Mutating a nanobody against a plastocyanin-like domain

The starting design is a 125-residue nanobody that rests its CDR2 and CDR3 loops against strands and loops of its target, a plastocyanin-like domain-containing protein.

Target sequence, possibly a single domain: MYKGLLGAMIITAADRANPDDTPNDIDREFINLFMVFNENGEDEDEEGHLMHAINGTVFGNLPGLNMKKGDRVRWHFIGMGTEVDLHTPHWHGETVLHQGHRKDVVDLLPGTMTSADMTITNPGIWLYHCHVTDHITAGMIATYQVDE

Starting binder: DVQLVESGGGLVQPGGSLRLSCAASGRTLDNSADGWFRQAPGKAREFVVAIVGELTIGDAVSLEGRFTISRDNAKNTVYLQINSLRPEDTAVYYCASASLEHLYNVTSAKGYNYWGQGTLVTVSS

This is the structural model for those sequences.
Amino acid sequence: MYKGLLGAMIITAADRANPDDTPNDIDREFINLFMVFNENGEDEDEEGHLMHAINGTVFGNLPGLNMKKGDRVRWHFIGMGTEVDLHTPHWHGETVLHQGHRKDVVDLLPGTMTSADMTITNPGIWLYHCHVTDHITAGMIATYQVDE
Amino acid sequence: DVQLVESGGGLVQPGGSLRLSCAASGRTLDNSADGWFRQAPGKAREFVVAIVGELTIGDAVSLEGRFTISRDNAKNTVYLQINSLRPEDTAVYYCASASLEHLYNVTSAKGYNYWGQGTLVTVSS
């Protein structure tokens, strides 16, 4: 599953949804896929052929993570790939409510999906990345921007 | 100990360009945020631009894209290219660095725990 036809379905209960099927308890939703891609189909052991990506992008090329102070944001995570796709999404500047616990890191394994809710309190430009160290340096890093 | 040494400042005419350098020692730049701040006379120190890995962060609207950061890992050096210089760019320019674990807000000086001594850029007509 290295290229092509990826999508997500978000299902919200009718009594928790607006008329357009968005959740009525949040202001923004983001869907982020964490996966290592082999774009060239060559030897999988070569580091130069492996793209450590969020939504297919590396090194901060992930657009659209913009929000305002006070927003209620739901983050949806999809873990895909092989056994090397152990990922831990992490935010600077905020914590999330995840599975009943306050965290700043979420665990994500291949074939799993999870969601976390964030209430936005701090304007600025903040880092957002996988907390596996060599994944950061290989491109699994981005920013999110909080306006006043 | 970590040391950051800026160079490349000087007197320049409006519309000119400068390239500032920040040589680092005592750490590698492979897991760090590195940035440039400036302080004009009588003003607070303000964020200019930062680089984290290959990710570049800056406020392009307020700086109109005139400021570009780059890094040369072989020389352990961060650069600031300043184009189309204006008199209001006159300031002491500071290089700053932080490990990713210690970085607060990318644009806040508070998040950087290593600083150079600064290099003066003067733009005069």

The binder's CDR2 lies against target F59, G60, I125, L127, A142 and T143. Its CDR3 follows the target strand from I125 to L127 and hydrogen-bonds to target H92, P123 and I125. Numbering is sequential along each chain, and residues belong to the binder unless marked as the target's. All structures and outcomes here are computed rather than measured, so real binding may differ. The reference is the best design so far, initially this one.

If the N31->D + L103->F + Y104->I + V106->A variant were made, would it lose grip on the target? N31 has no steady contact; L103, Y104 and V106 together engage target H92, I125, W126 and L127.

Prediction: Yes, its grip would loosen greatly. No reliable pose emerges. Disrupted CDR3 packing is a plausible cause.

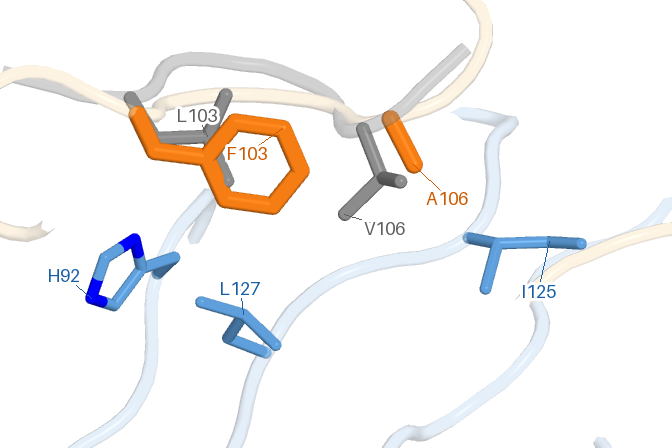
L103->F + V106->A near target H92, I125 and L127, with old side chains gray, new ones orange and target residues blue. Throughout, dashed lines are the polar contacts of just the one model drawn; a bond that most other predictions lack is treated as absent in the text.

Does D30->Y + N31->S + V52->L + Y104->L retain less affinity than the reference? D30 and N31 lack steady contacts, V52 touches target L127, and Y104 touches target W126.

Prediction: Yes, far less. Its placement is uncertain, so contacts cannot explain the loss.

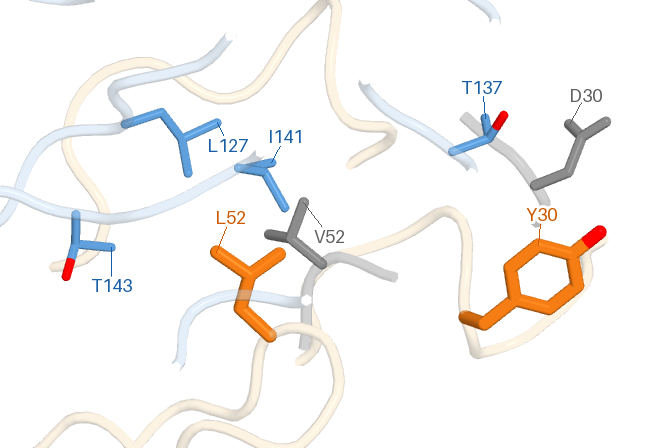
V52->L + D30->Y with target L127, T137, I141 and T143.

Is G53->L + E54->D + Y104->Q + N113->D a tighter or a looser binder than the reference? E54 meets target F59 and Y104 meets target W126, while G53 and N113 have no regular partner.

Prediction: Tighter, and it becomes the reference. L53 reaches target F59, I136 and I141, and N105 gains a hydrogen bond to the target's I125 backbone. D54 stays on target F59, Q104 makes only glancing contacts, and D113 remains unengaged. Covering a hydrophobic patch that glycine cannot reach probably helps, though no mutation is tested alone.

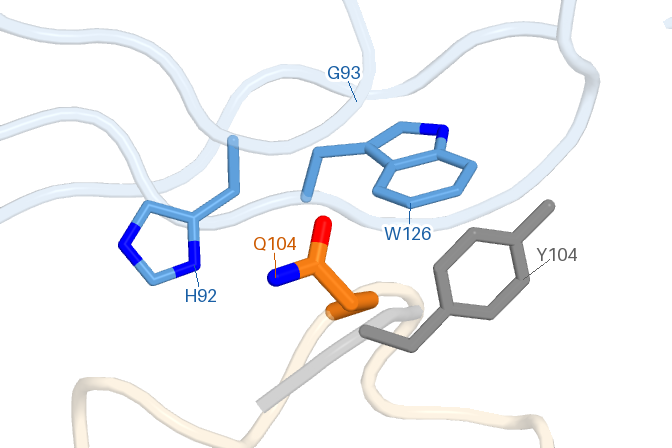
Y104->Q with target H92, G93 and W126.

Judge N31->S + D54->S + L55->Y + L103->F: does binding drop? N31 grazes target T137, D54 touches target F59, L55 covers target F59, G60 and A142, and L103 has a backbone hydrogen bond to target H92.

Prediction: Yes, sharply, leaving no dependable pose. The new aromatic rings may be too bulky here.

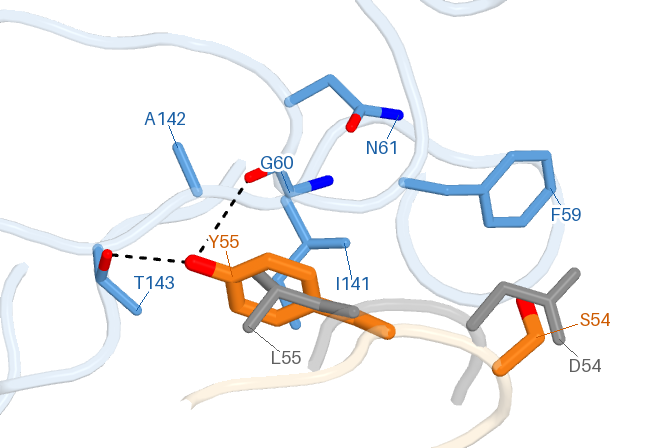
L55->Y + D54->S with target F59, G60, I141 and A142.

What does S32->F + L53->I + G58->P + E101->D do to affinity? Only L53 makes steady contact, with target F59, I136 and I141.

Prediction: It raises affinity, and all four mutations carry forward. I53 trades target I141 for T137, L55 picks up target I141, and N105 adds target G124, while I57 leaves target T143. The hydrophobic side chains may fit together better, or proline may stiffen CDR2.

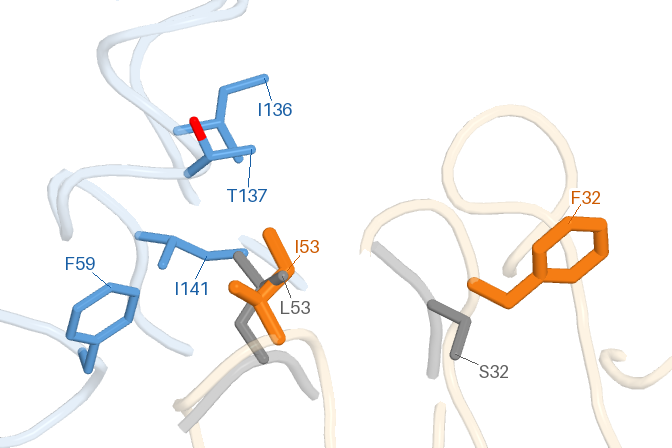
L53->I + S32->F with target F59, I136, T137 and I141.

Would D54->R + L55->I + Q104->Y + V106->Y lose grip? D54 and L55 sit around target F59, Q104 brushes target I125 and W126, and V106 pairs backbones with target I125 while touching target L127.

Prediction: Yes, severely. The binder has no convincing placement; tyrosine at 106 may crowd the backbone pairing.

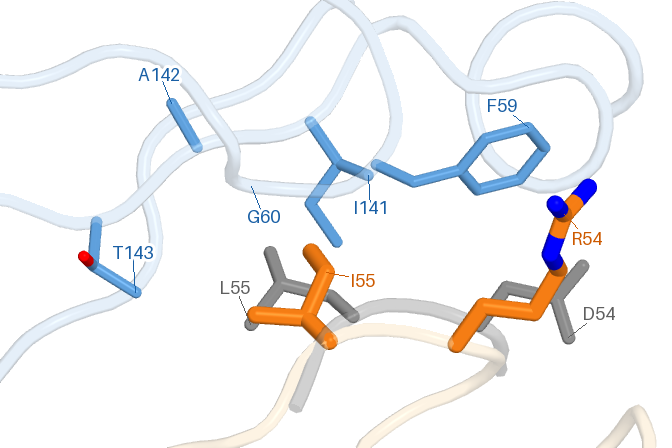
L55->I + D54->R with target F59, G60, I141, A142 and T143.

Does I53->L + L103->A + G111->T retain less affinity than the reference? I53 contacts target F59, I136 and T137, L103 engages target H92 and L127, and G111 has no steady partner.

Prediction: Yes, it retains less. L53 adds target I141. A103 keeps the backbone hydrogen bond to target H92 but loses target L127, and N105 leaves target G124. The lost packing may contribute, as may an indirect effect of T111.

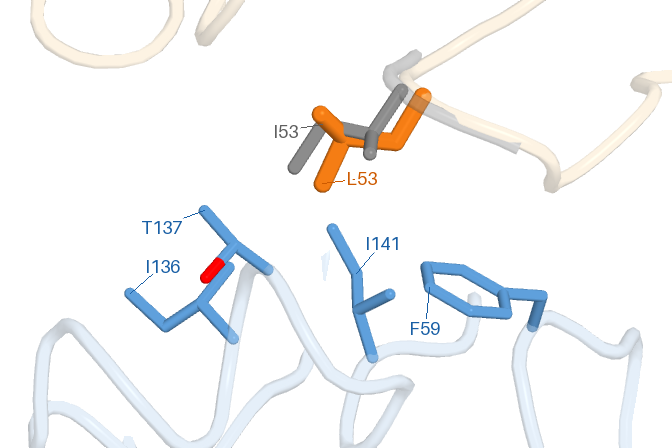
I53->L with target F59, I136, T137 and I141.

Relative to the reference, is I53->Y + H102->F + L103->G + Q104->M tighter or looser? I53 covers target F59, I136 and T137, and L103 holds target H92 and L127. Q104 skims the strand, and H102 makes no lasting contact.

Prediction: Looser. Y53 adds target I141, but the three new CDR3 residues only graze the surface. The hydrogen bond to target H92 disappears, and V52 leaves target L127. Glycine may make the loop too flexible.

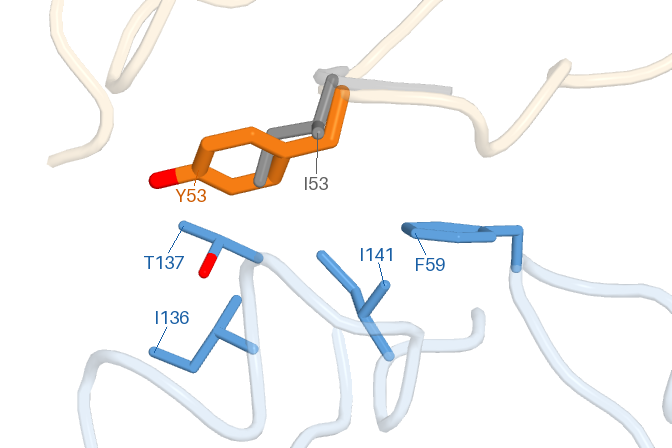
I53->Y with target F59, I136, T137 and I141.

Judge D54->G + L100->F + L103->A: does binding drop? D54 rests on target F59, L100 brushes target H92, and L103 engages target H92 and L127.

Prediction: Yes, it drops. F100 reaches target L127, H129 and I136, but I53 loses target F59 and I136, while G54 and A103 keep only faint contacts. The new ring may displace CDR2 from its patch.

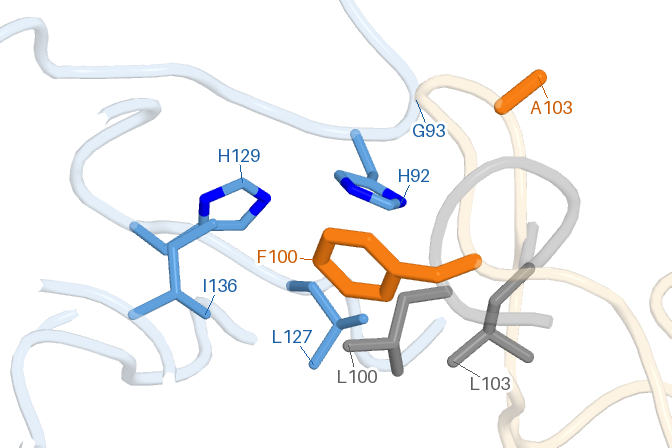
L100->F + L103->A with target H92, L127, H129 and I136.

What does I57->T + L100->H + L103->Q + Q104->W do to affinity? I57 touches target I125, L103 holds target H92 and L127, and L100 and Q104 make light contacts.

Prediction: It lowers affinity greatly, and the pose shifts. W104 takes over the former contacts of L103, Q103 hydrogen-bonds to the target's G93 backbone, and T57 and H100 disengage. Making three hydrophobic side chains polar probably suits this greasy surface poorly.

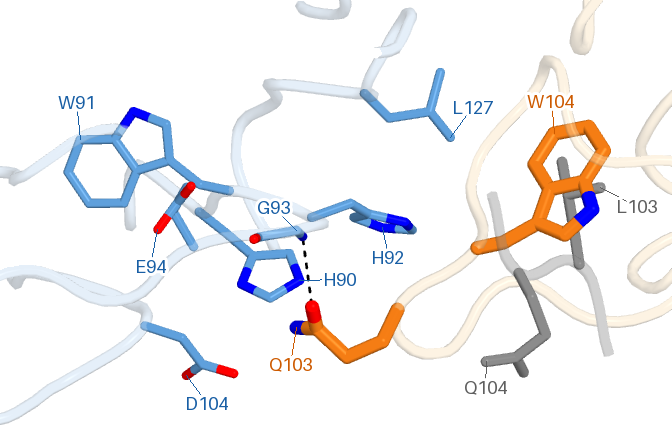
L103->Q + Q104->W with target H92, G93 and L127, the old binder overlaid on the new pose.

If A33->L + I53->L + L103->A were made, would it lose grip? A33 has no steady contact, I53 meets target F59, I136 and T137, and L103 meets target H92 and L127.

Prediction: No, its grip would tighten, making it the reference. L53 adds target I141, V52 moves from target L127 to I141, I57 regains target T143, and A103 keeps its backbone hydrogen bond. The same mutations at 53 and 103 fare worse alongside G111->T, so the difference lies with positions 33 and 111. Neither steadily touches the target; L33 may support the loops from within.

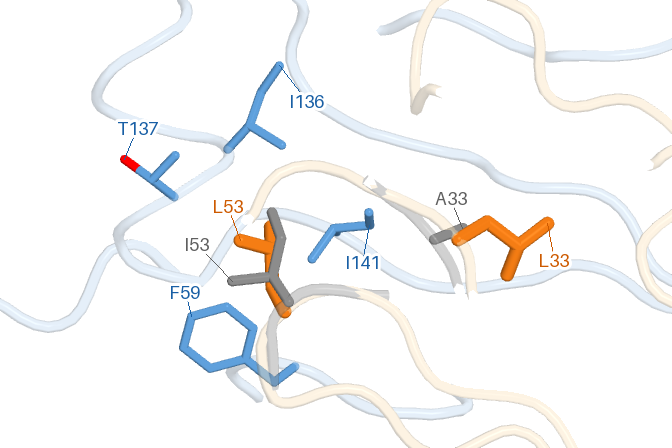
I53->L + A33->L with target F59, I136, T137 and I141.

Does L55->V + L100->Q + A103->T + N105->D retain less affinity? L55 covers target F59, G60, I141 and A142, and L100 grazes the surface. A103 hydrogen-bonds to target H92, and N105 to the backbone of target P123 and I125.

Prediction: Yes, much less, with no trustworthy pose. Valine may be too short, and aspartate lacks the side-chain hydrogen-bond donor that N105 probably supplies.

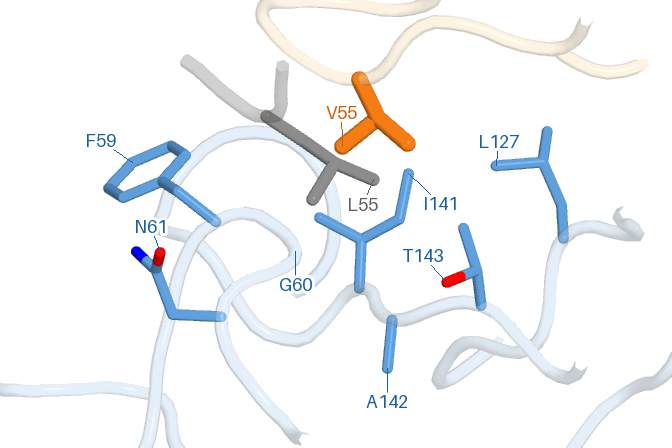
L55->V with target F59, G60, I141 and A142.

Is D54->I + Q104->M + N105->E + V106->W tighter or looser than the reference? D54 touches target F59, Q104 skims the strand, and N105 and V106 both hydrogen-bond to target I125.

Prediction: Far looser. Its position is unresolved, perhaps because added charge and bulk keep CDR3 off the strand.

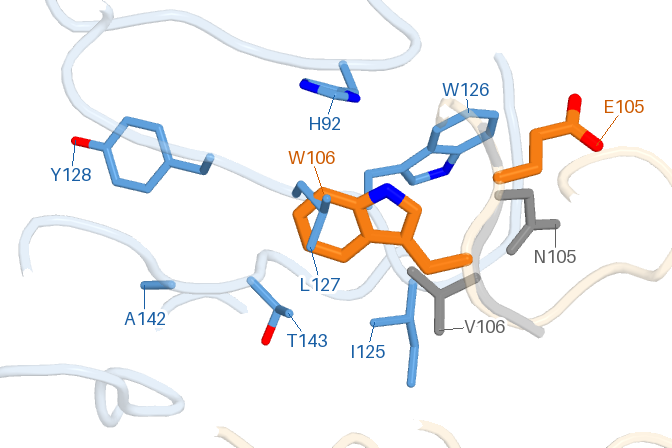
V106->W + N105->E with target I125, W126 and L127, the variant overlaid on the earlier pose.

Judge L53->I + L55->Y + L100->R + N105->Q: does binding drop? L53 and L55 share target F59 and I141, L100 makes light contacts, and N105 bridges target P123 and I125.

Prediction: Yes, steeply. I53 keeps only target F59, Y55 loses target I141 and A142, and Q105 loses the hydrogen bond to target I125. R100 reaches target I136 and F32 reaches target L127 and I141, but these gains apparently cannot replace the original fit.

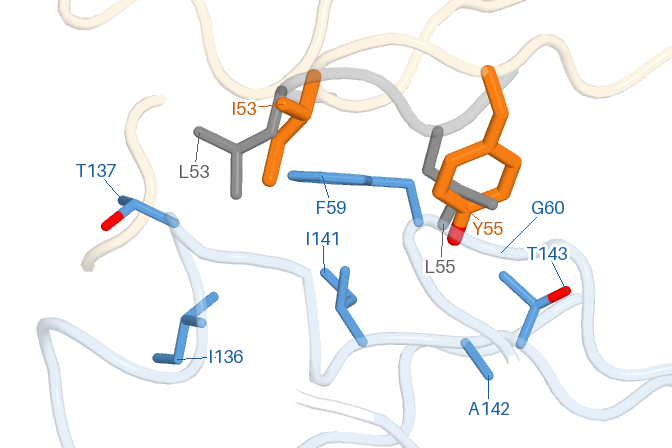
L55->Y + L53->I with target F59, G60, I136, I141 and A142.

What does A98->V + T107->I + A109->T + K110->E do to affinity? Only T107 has a steady partner, target I125.

Prediction: It raises affinity, and this variant becomes the reference. I107 covers target G124 and I125, while N105 gives up target G124. Isoleucine plausibly suits that nonpolar spot better, although the other three mutations, still without steady contacts, could act indirectly.

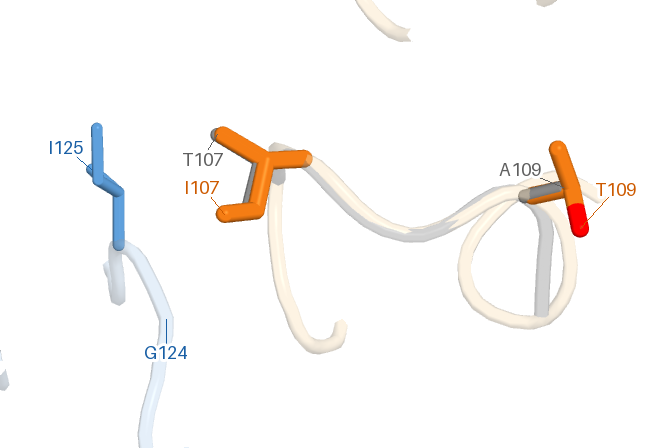
T107->I + A109->T with target G124 and I125.

This last variant is the best overall, with a confidently modelled interface and far better predicted binding than the start. It carries S32->F + A33->L + G53->L + E54->D + G58->P + A98->V + E101->D + L103->A + Y104->Q + T107->I + A109->T + K110->E + N113->D.

Final binder: DVQLVESGGGLVQPGGSLRLSCAASGRTLDNFLDGWFRQAPGKAREFVVAIVLDLTIPDAVSLEGRFTISRDNAKNTVYLQINSLRPEDTAVYYCASVSLDHAQNVISTEGYDYWGQGTLVTVSS

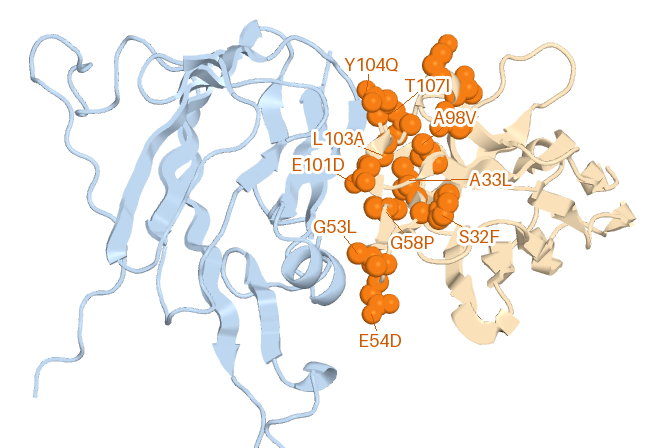
The final complex, with the target pale blue, the binder pale orange and side chains that differ from the start as orange spheres.

The predictions favor aliphatic side chains in CDR2: leucine or isoleucine at 53 against target F59, I136 and T137, V52 and L55 around target I141, and I57 on target I125 and T143. D54 rests on target F59, and T56 adds a backbone hydrogen bond to target N61.

In CDR3, they favor leucine or alanine at 103 with its backbone hydrogen bond to target H92, the short amide of N105 against the target backbone, a compact V106 paired with target I125, and a hydrophobic residue at 107. They argue against replacing L55, L100, N105 or V106, and against glycine, aromatic or polar residues at 103. Because mutations always come in groups, each of these preferences remains an inference.